# Substitutions at the interface of a nanobody with citrate lyase ACP

The site on citrate lyase ACP from Peptoniphilus grossensis poses a problem of mixed chemistry. Its helices expose aromatic rings among acidic and basic side chains, so a binder must cover hydrophobic surface while leaving the nearby charges paired or in water.

Target sequence: MTIKDVKKGDIHIQIESENENTTVELTSPSKLQFGEQIENLIKETVKKCTDKNYNIIAIDNGAYDYIIKSRVEYAVFEHEGISDIDWRSLL

Starting nanobody (VHH): EVQLVESGGGLVQPGGSLRLSCAASGRTDDIPLMAWFRQAPGQEREFVAGIFWYPGKTLYADSVRGRFTNSRDNSKNTLYLQMNSLRAEDTAVYYCAAATSFRSGRLLRAEQYDYWGQGTLVTVSS

A model of the two together, with the target as the first chain:
């Protein structure tokens, strides 16, 4: 997946695997100027969502901060909700 | 602060339908998660349905799956609950709730949600 596969103003978040520390592999047209900010927002959002740490692939096409946060939150939910006993009883 | 205002409750016969609305106002830019809870007399609040605002993914308690539908209107910051095939056991005060953050494992729990509406009464009776 490349930047052109991501809608303008959106970001693709993929959770790869659990790790000791959260890492972010970022692809972005703004990486040189805003890459650190984007990576930090992703890491901070994961920390608020869960005690677990993940290797994350992020492919940005100009997403605003609230979109980045929302996409990370949903990715954590989808990943952990599948394995969570309370989540399964809801579905 | 966020304010939530429910509306649409009322008296309906078994098998009937109602549509609840929850209008969100105030500082709503960072509300990733909203939900409906209900509380019957003498019972704890129970999760009914939830929505992750982006991408609009909805979730339902088993007891209402197939009968209730969550939907949203982003332009009005409003969450709807369409309730069909209503039963006597659906009688409760229905509450809208919103969370400013998501914490894994807490989706069904009232503690996940920071803001609550006043509630709207739904009575299902002959």
């Amino acid at each position: 997946m490349t930047i052109k596969d991501v809608k303008k103003g959106d970001i693709h978040i993929q959770i790869e695997s659990e790790n000791e520390n959260t890492t972010v592999e970022l692809t972005s047209p703004s990486k040189l100027q805003f890459g650190e900010q984007i990576e930090n927002l992703i890491k901070e959002t994961v920390k608020k969502c869960t005690d677990k740490n993940y290797n994350i692939i992020a492919i940005d096409n100009g997403a605003y901060d609230y979109i980045i946060k929302s996409r990370v939150e949903y990715a954590v939910f989808e990943h952990e909700g599948i394995s969570d006993i309370d989540w399964r009883s809801l579905l | 602060e966020v304010q939530l205002v429910e509306s649409g409750g009322g008296l309906v016969q078994p098998g009937g339908s109602l549509r609840l609305s929850c209008a969100a106002s105030g500082r709503t830019d960072d509300i990733p998660l909203m939900a409906w809870f209900r509380q019957a007399p003498g019972q704890e609040r129970e999760f009914v349905a939830g929505i992750f605002w982006y991408p609009g993914k909805t979730l339902y308690a088993d007891s209402v799956r197939g009968r209730f539908t969550n939907s949203r209107d982003n332009s009005k910051n409003t969450l709807y609950l369409q309730m069909n095939s209503l039963r006597a056991e659906d009688t409760a005060v229905y509450y809208c709730a919103a969370a400013t953050s998501f914490r894994s494992g807490r989706l069904l729990r009232a503690e996940q949600y920071d803001y609550w509406g006043q509630g709207t009464l739904v009575t299902v009776s002959s």

All structures here are computational predictions, and each outcome is calculated from the modelled interface, not measured. Numbering is sequential along each chain and follows no antibody scheme.

In the starting design, the binder's CDR1 loop meets target K69 and E73, while CDR2 lies against target Y66, S70, Y74 and F77. CDR3 spans target K47 to D51, the helix bearing E73, F77 and E80, and the tail at D86 and L90. Each mutant is made from the best design so far and compared with it.

## L59→W + R103→G

With L59→W in CDR2 and R103→G in CDR3, the nanobody is less likely to bind, by the model. L59 originally rests on target F77. R103 hydrogen-bonds to the target backbone at K47 and K48, lies against C49 and T50, and forms a salt bridge with D51. Glycine cannot replace that side chain, which is a plausible cost, but the mutant has no reliable placement and the tryptophan may also contribute.

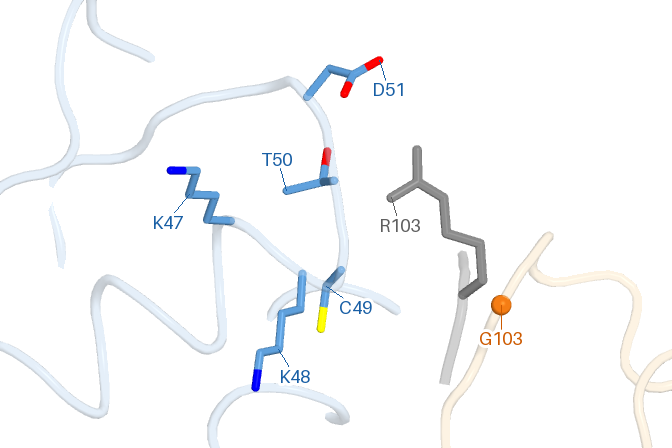
R103→G beside target K47 to D51, with the old side chain in gray, the new residue in orange and the target in blue. Dashes in these pictures mark polar contacts in a single prediction; the description keeps to bonds found in a majority of the models.

## F52→Y + P55→V

The predicted effect of F52→Y + P55→V, both in CDR2, is negative. Before the change, both residues touch target Y74, and F52 also reaches F77. Tyrosine brings a hydroxyl to this aromatic patch, and valine removes proline's backbone constraint. Either could unsettle the loop, although the new contacts are too uncertain to tell.

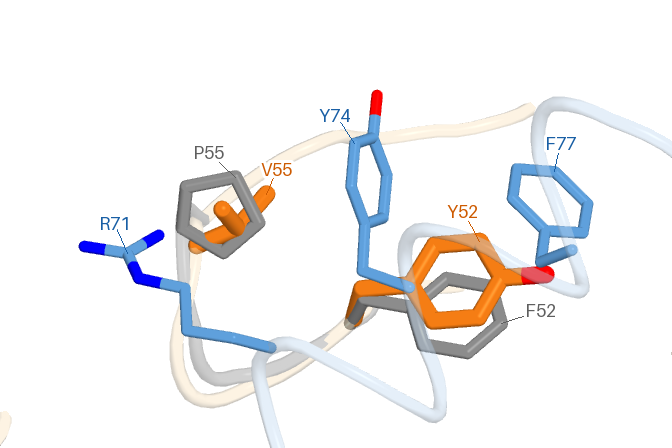
F52→Y + P55→V laid onto the earlier design's pose, near target R71, Y74 and F77.

## P32→R + R103→S

Combining P32→R in CDR1 with R103→S in CDR3 is expected to hurt. P32 sits against target E73, where an arginine could in principle pair with the acid, but no dependable complex emerges to show this. Serine is short and neutral, so it presumably forfeits the salt bridge from R103 to target D51.

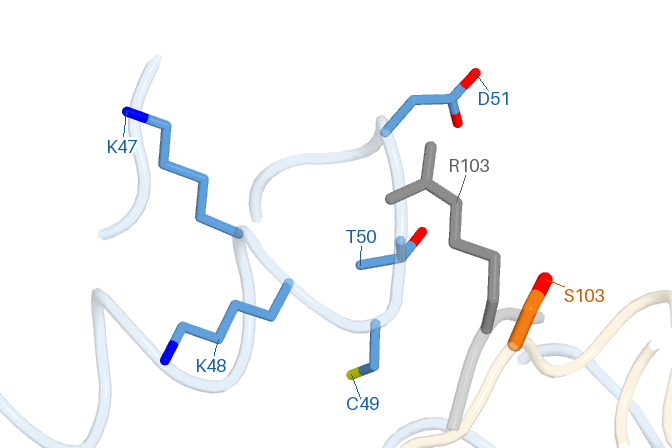
R103→S beside target K47, K48, C49, T50 and D51.

## K57→W + L108→Y

The mutant carrying K57→W in CDR2 and L108→Y in CDR3 is predicted to bind more weakly. The original side chains lie on target Y74 and L90, respectively. Larger, stiffer rings may fit these places poorly, but the model cannot position the mutant well enough to show a cause.

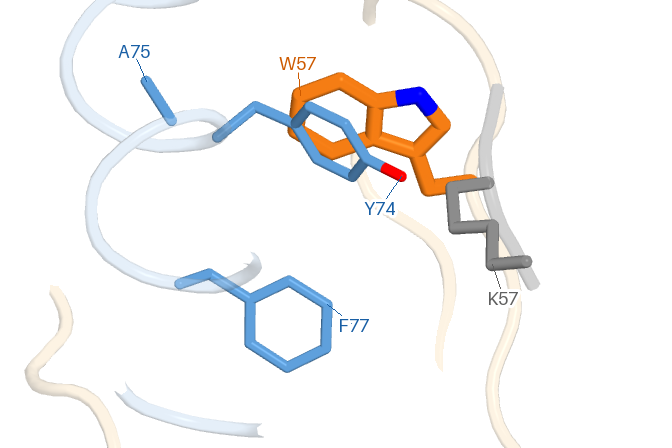
K57→W superimposed on the earlier design's pose, with target Y74, A75 and F77.

## R103→H + L108→K

Within CDR3, R103→H + L108→K is predicted to be damaging. Histidine is shorter than arginine and mostly uncharged, making it a doubtful partner for target D51. Lysine puts a charge where leucine makes a nonpolar contact with target L90. Both explanations are inferences, because the mutant's binding geometry is unresolved.

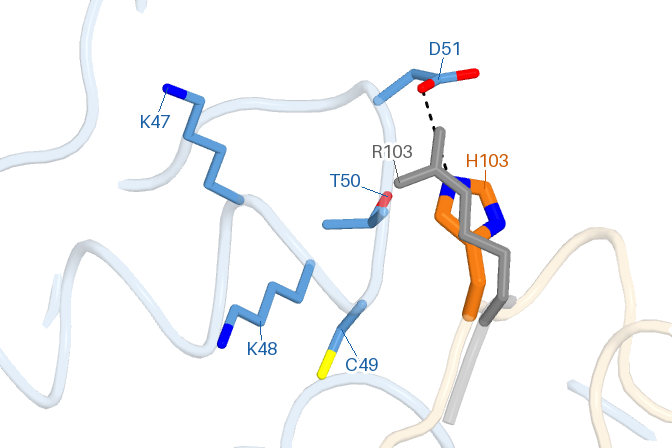
R103→H next to the target segment from K47 to D51.

## F102→V + L108→I

The CDR3 pair F102→V + L108→I has a negative predicted effect. F102 lies among target C49, E73 and F77, and L108 meets target L90. Both replacements stay hydrophobic, but valine has less reach and isoleucine branches closer to the backbone. Shape may therefore matter, though no trustworthy arrangement of the mutant is available.

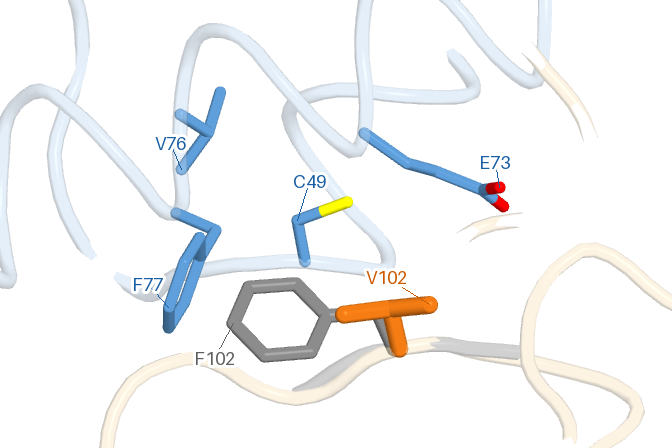
F102→V among target C49, E73, V76 and F77.

## F102→Y + G105→S

By the model, F102→Y + G105→S in CDR3 makes binding less likely. Tyrosine adds a polar group to the ring that touches target C49, E73 and F77. G105 only grazes target D84, but glycine may permit a loop shape that serine disfavors. Where the new side chains would sit remains uncertain.

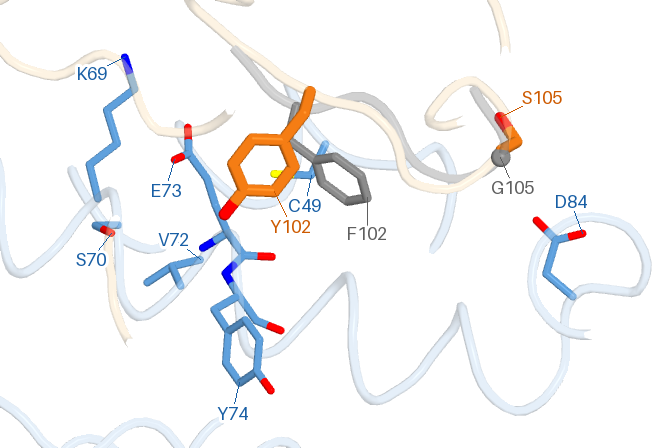
F102→Y + G105→S laid onto the earlier design's pose, with target residues including C49, E73 and D84.

## S104→L + G105→L

The adjacent CDR3 substitutions S104→L + G105→L are expected to hurt. S104 shares a backbone hydrogen bond with target C49 and also hydrogen-bonds to target E80, while G105 lies at the margin near target D84. Leucine has no hydroxyl to offer E80, and the added bulk could distort the loop. The model finds no convincing orientation for this mutant.

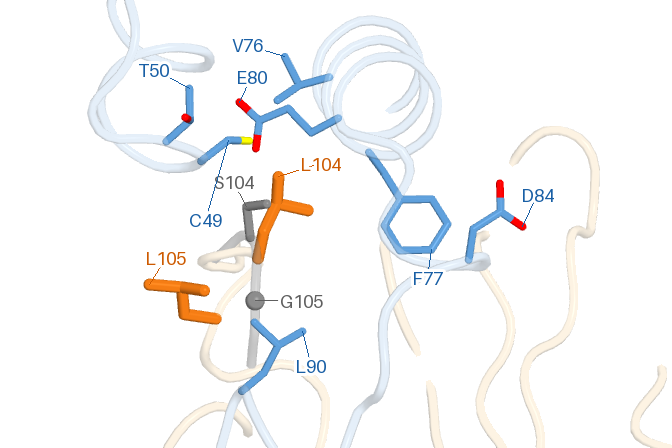
S104→L + G105→L near target C49, F77, E80 and D84.

## F52→V + S101→T

Weaker binding is predicted for F52→V in CDR2 together with S101→T in CDR3. F52 contacts target Y74 and F77, whereas S101 merely brushes target E73. Loss of aromatic packing is a reasonable explanation, but the mutant's contacts cannot be assigned and the threonine cannot be ruled out.

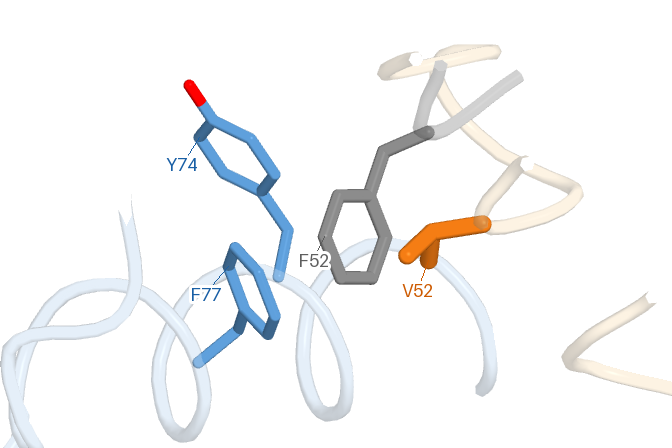
F52→V facing target Y74 and F77.

## K57→S + T100→L

Introducing K57→S in CDR2 and T100→L in CDR3 is predicted to be damaging. K57 lies against target Y74, and T100 makes only glancing contact with target K69. Lysine's long aliphatic stem can cover a ring that serine may not reach. With no settled structure for the mutant, the part played by either substitution stays open.

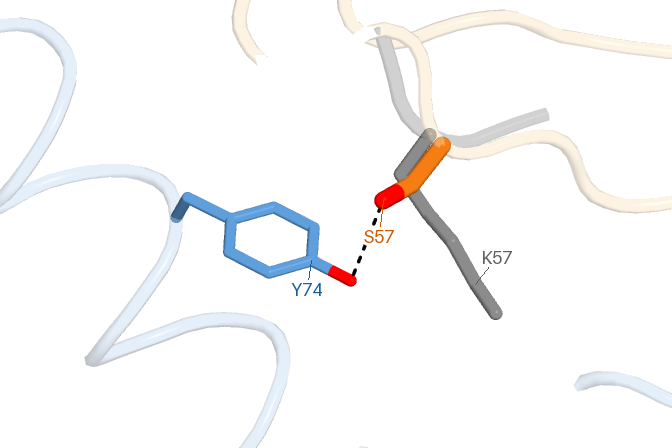
K57→S beside target Y74.

## D30→W + Y54→H

With D30→W in CDR1 and Y54→H in CDR2, the nanobody is predicted to bind more tightly than the starting design. D30 forms a salt bridge with target K69. W30 gives this up but spreads across target D65, Y66 and K69, suggesting that broad coverage can outweigh an exposed charge pair.

At binder position 54, histidine keeps the contact with target S70 and exchanges Y66 for I67. Elsewhere, binder F102 gains a backbone hydrogen bond to target E73 and loses contact with C49. Neither substitution can be credited alone, and both are carried forward.

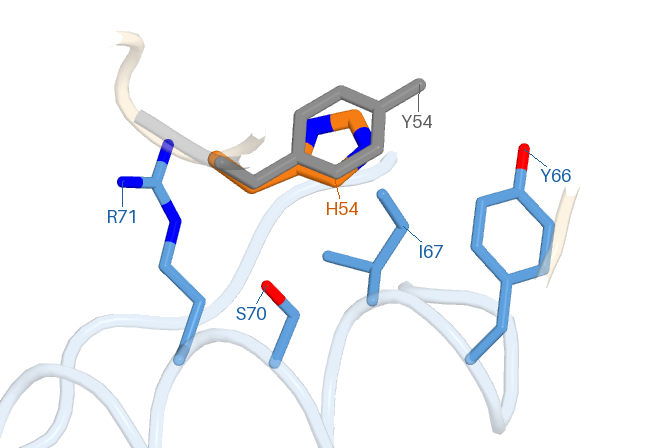
Y54→H with target Y66, I67, S70 and R71.

## P55→E + R106→K

Adding P55→E in CDR2 and R106→K in CDR3 is predicted to be advantageous. Like proline, E55 lies against target Y74, but its carboxylate also hydrogen-bonds to target S70 and forms a salt bridge with R71. R106 has no steady target contact and K106 only skims target D86, so the glutamate seems the likelier contributor.

Binder H54 gains contact with target Y66 and a backbone hydrogen bond to R71. Binder F102 loses its hydrogen bond to target E73 and its contact with F77. This mutant becomes the best design so far.

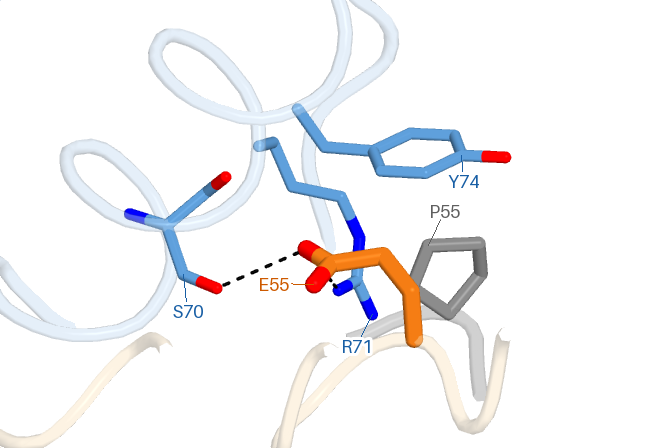
P55→E with target S70, R71 and Y74.

## D29→L + P32→F

For the CDR1 pair D29→L + P32→F, the predicted effect is strongly positive. In the preceding design D29 rests on target Y66, and leucine keeps that contact with a nonpolar surface that probably suits the ring better. F32 retains proline's contact with target E73 and extends to Y74.

Binder F102 also gains contacts with target C49, V76 and F77. The benefit may thus reflect a better hydrophobic fit across both CDR1 and CDR3, although the two substitutions are not tested separately. Both are kept.

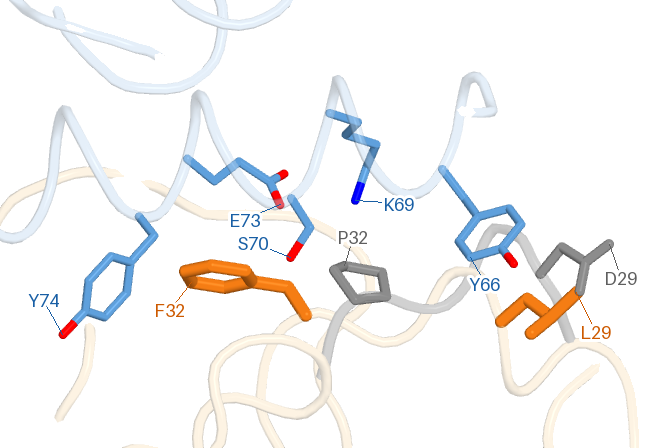
D29→L + P32→F along target Y66, K69, S70, E73 and Y74.

## L29→F + H54→Y

L29→F in CDR1 with the CDR2 reversion H54→Y leaves the nanobody much less likely to bind, by the model. F29 touches target Y66, as leucine does. Y54 keeps target Y66 and S70 and adds I67, but the backbone hydrogen bond to target R71 disappears, as does the bond from binder E55 to target S70. The larger ring may disturb this polar network, though F29 could share the blame. Neither substitution is kept.

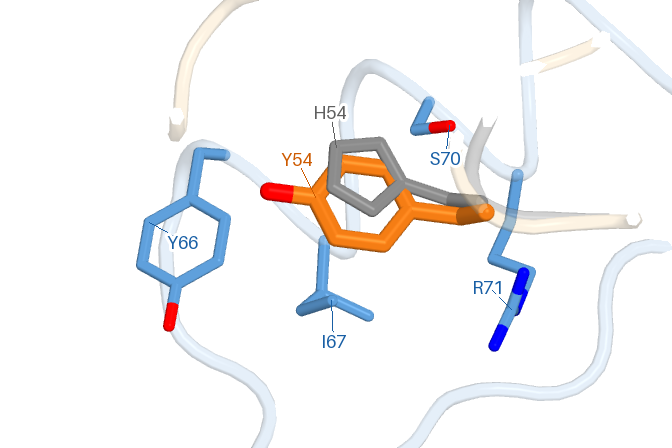
H54→Y among target Y66, I67, S70 and R71.

## L29→F + W30→D

The CDR1 mutant L29→F + W30→D is predicted to bind far more weakly than the best design so far. Position 29 again stays on target Y66. Whereas W30 covers target D65, Y66 and K69, the restored aspartate scarcely reaches K69 and does not recover its original salt bridge. Lost coverage is a likely cost, but F29 occurs in both this mutant and the previous one and may itself be harmful. The pair is discarded.

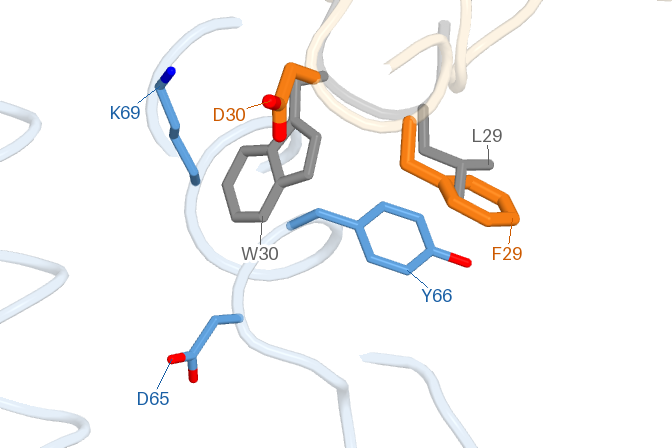
L29→F + W30→D beside target D65, Y66 and K69.

## F32→Y + S101→F

Together, F32→Y in CDR1 and S101→F in CDR3 are expected to hurt greatly. Y32 keeps the contact with target E73 but loses Y74, perhaps because accommodating the hydroxyl shifts the ring. S101 lightly touches target K69 and E73, and F101 only brushes E73, adding bulk with little contact. These modest changes do not fully explain so large an effect, and the pair is not retained.

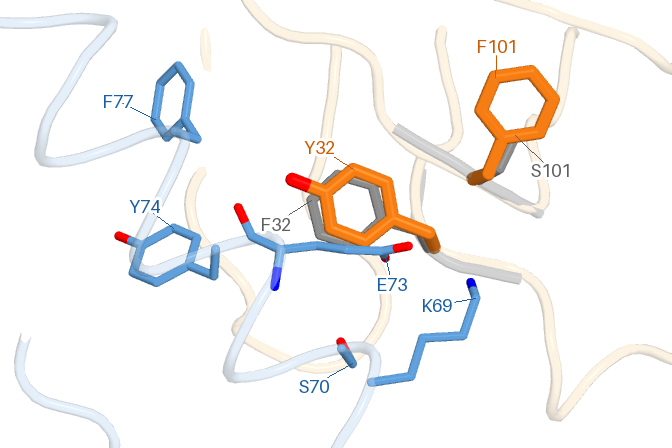
F32→Y + S101→F near target K69, S70, E73, Y74 and F77.

## D29→L + D30→W + P32→F + Y54→H + P55→E + R106→K

The best design overall carries these six substitutions. It has a confidently predicted interface and is far more likely to bind than the starting design, by the model.

Final sequence: EVQLVESGGGLVQPGGSLRLSCAASGRTLWIFLMAWFRQAPGQEREFVAGIFWHEGKTLYADSVRGRFTNSRDNSKNTLYLQMNSLRAEDTAVYYCAAATSFRSGKLLRAEQYDYWGQGTLVTVSS

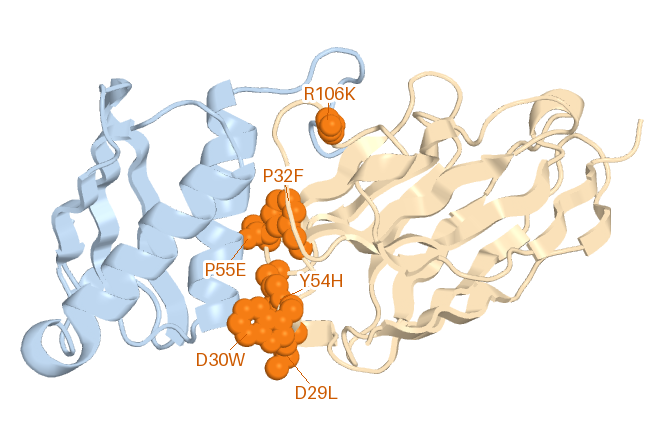
The final complex, with the target in pale blue, the binder in pale orange and side chains that differ from the start as orange spheres.

The predictions favor a hydrophobic CDR1, with leucine at 29 against target Y66, tryptophan at 30 across target D65, Y66 and K69, and phenylalanine at 32 against target E73 and Y74. In CDR2 they favor compact histidine at 54 and acidic glutamate at 55 opposite target S70 and R71, while binder F52 and K57 cover target Y74.

In CDR3, the favored interface keeps its original core. Binder F102 provides a nonpolar ring for target C49, V76 and F77, R103 a long cation for target D51, and S104 a small hydrogen-bonding side chain for target E80. Binder leucines 107 and 108 rest on target F77 and I85 in the final model.

The predictions disfavor mutants that replace binder R103 or K57, shrink F52 or F102, put tyrosine at 32, 52 or 102, or add bulk at 104 and 105. The same holds for phenylalanine at 29. Because every substitution is tested with a partner, these preferences are inferred from pairs. Together they point to closely fitted nonpolar side chains over the target's rings, with polar partners for target D51, S70, R71 and E80.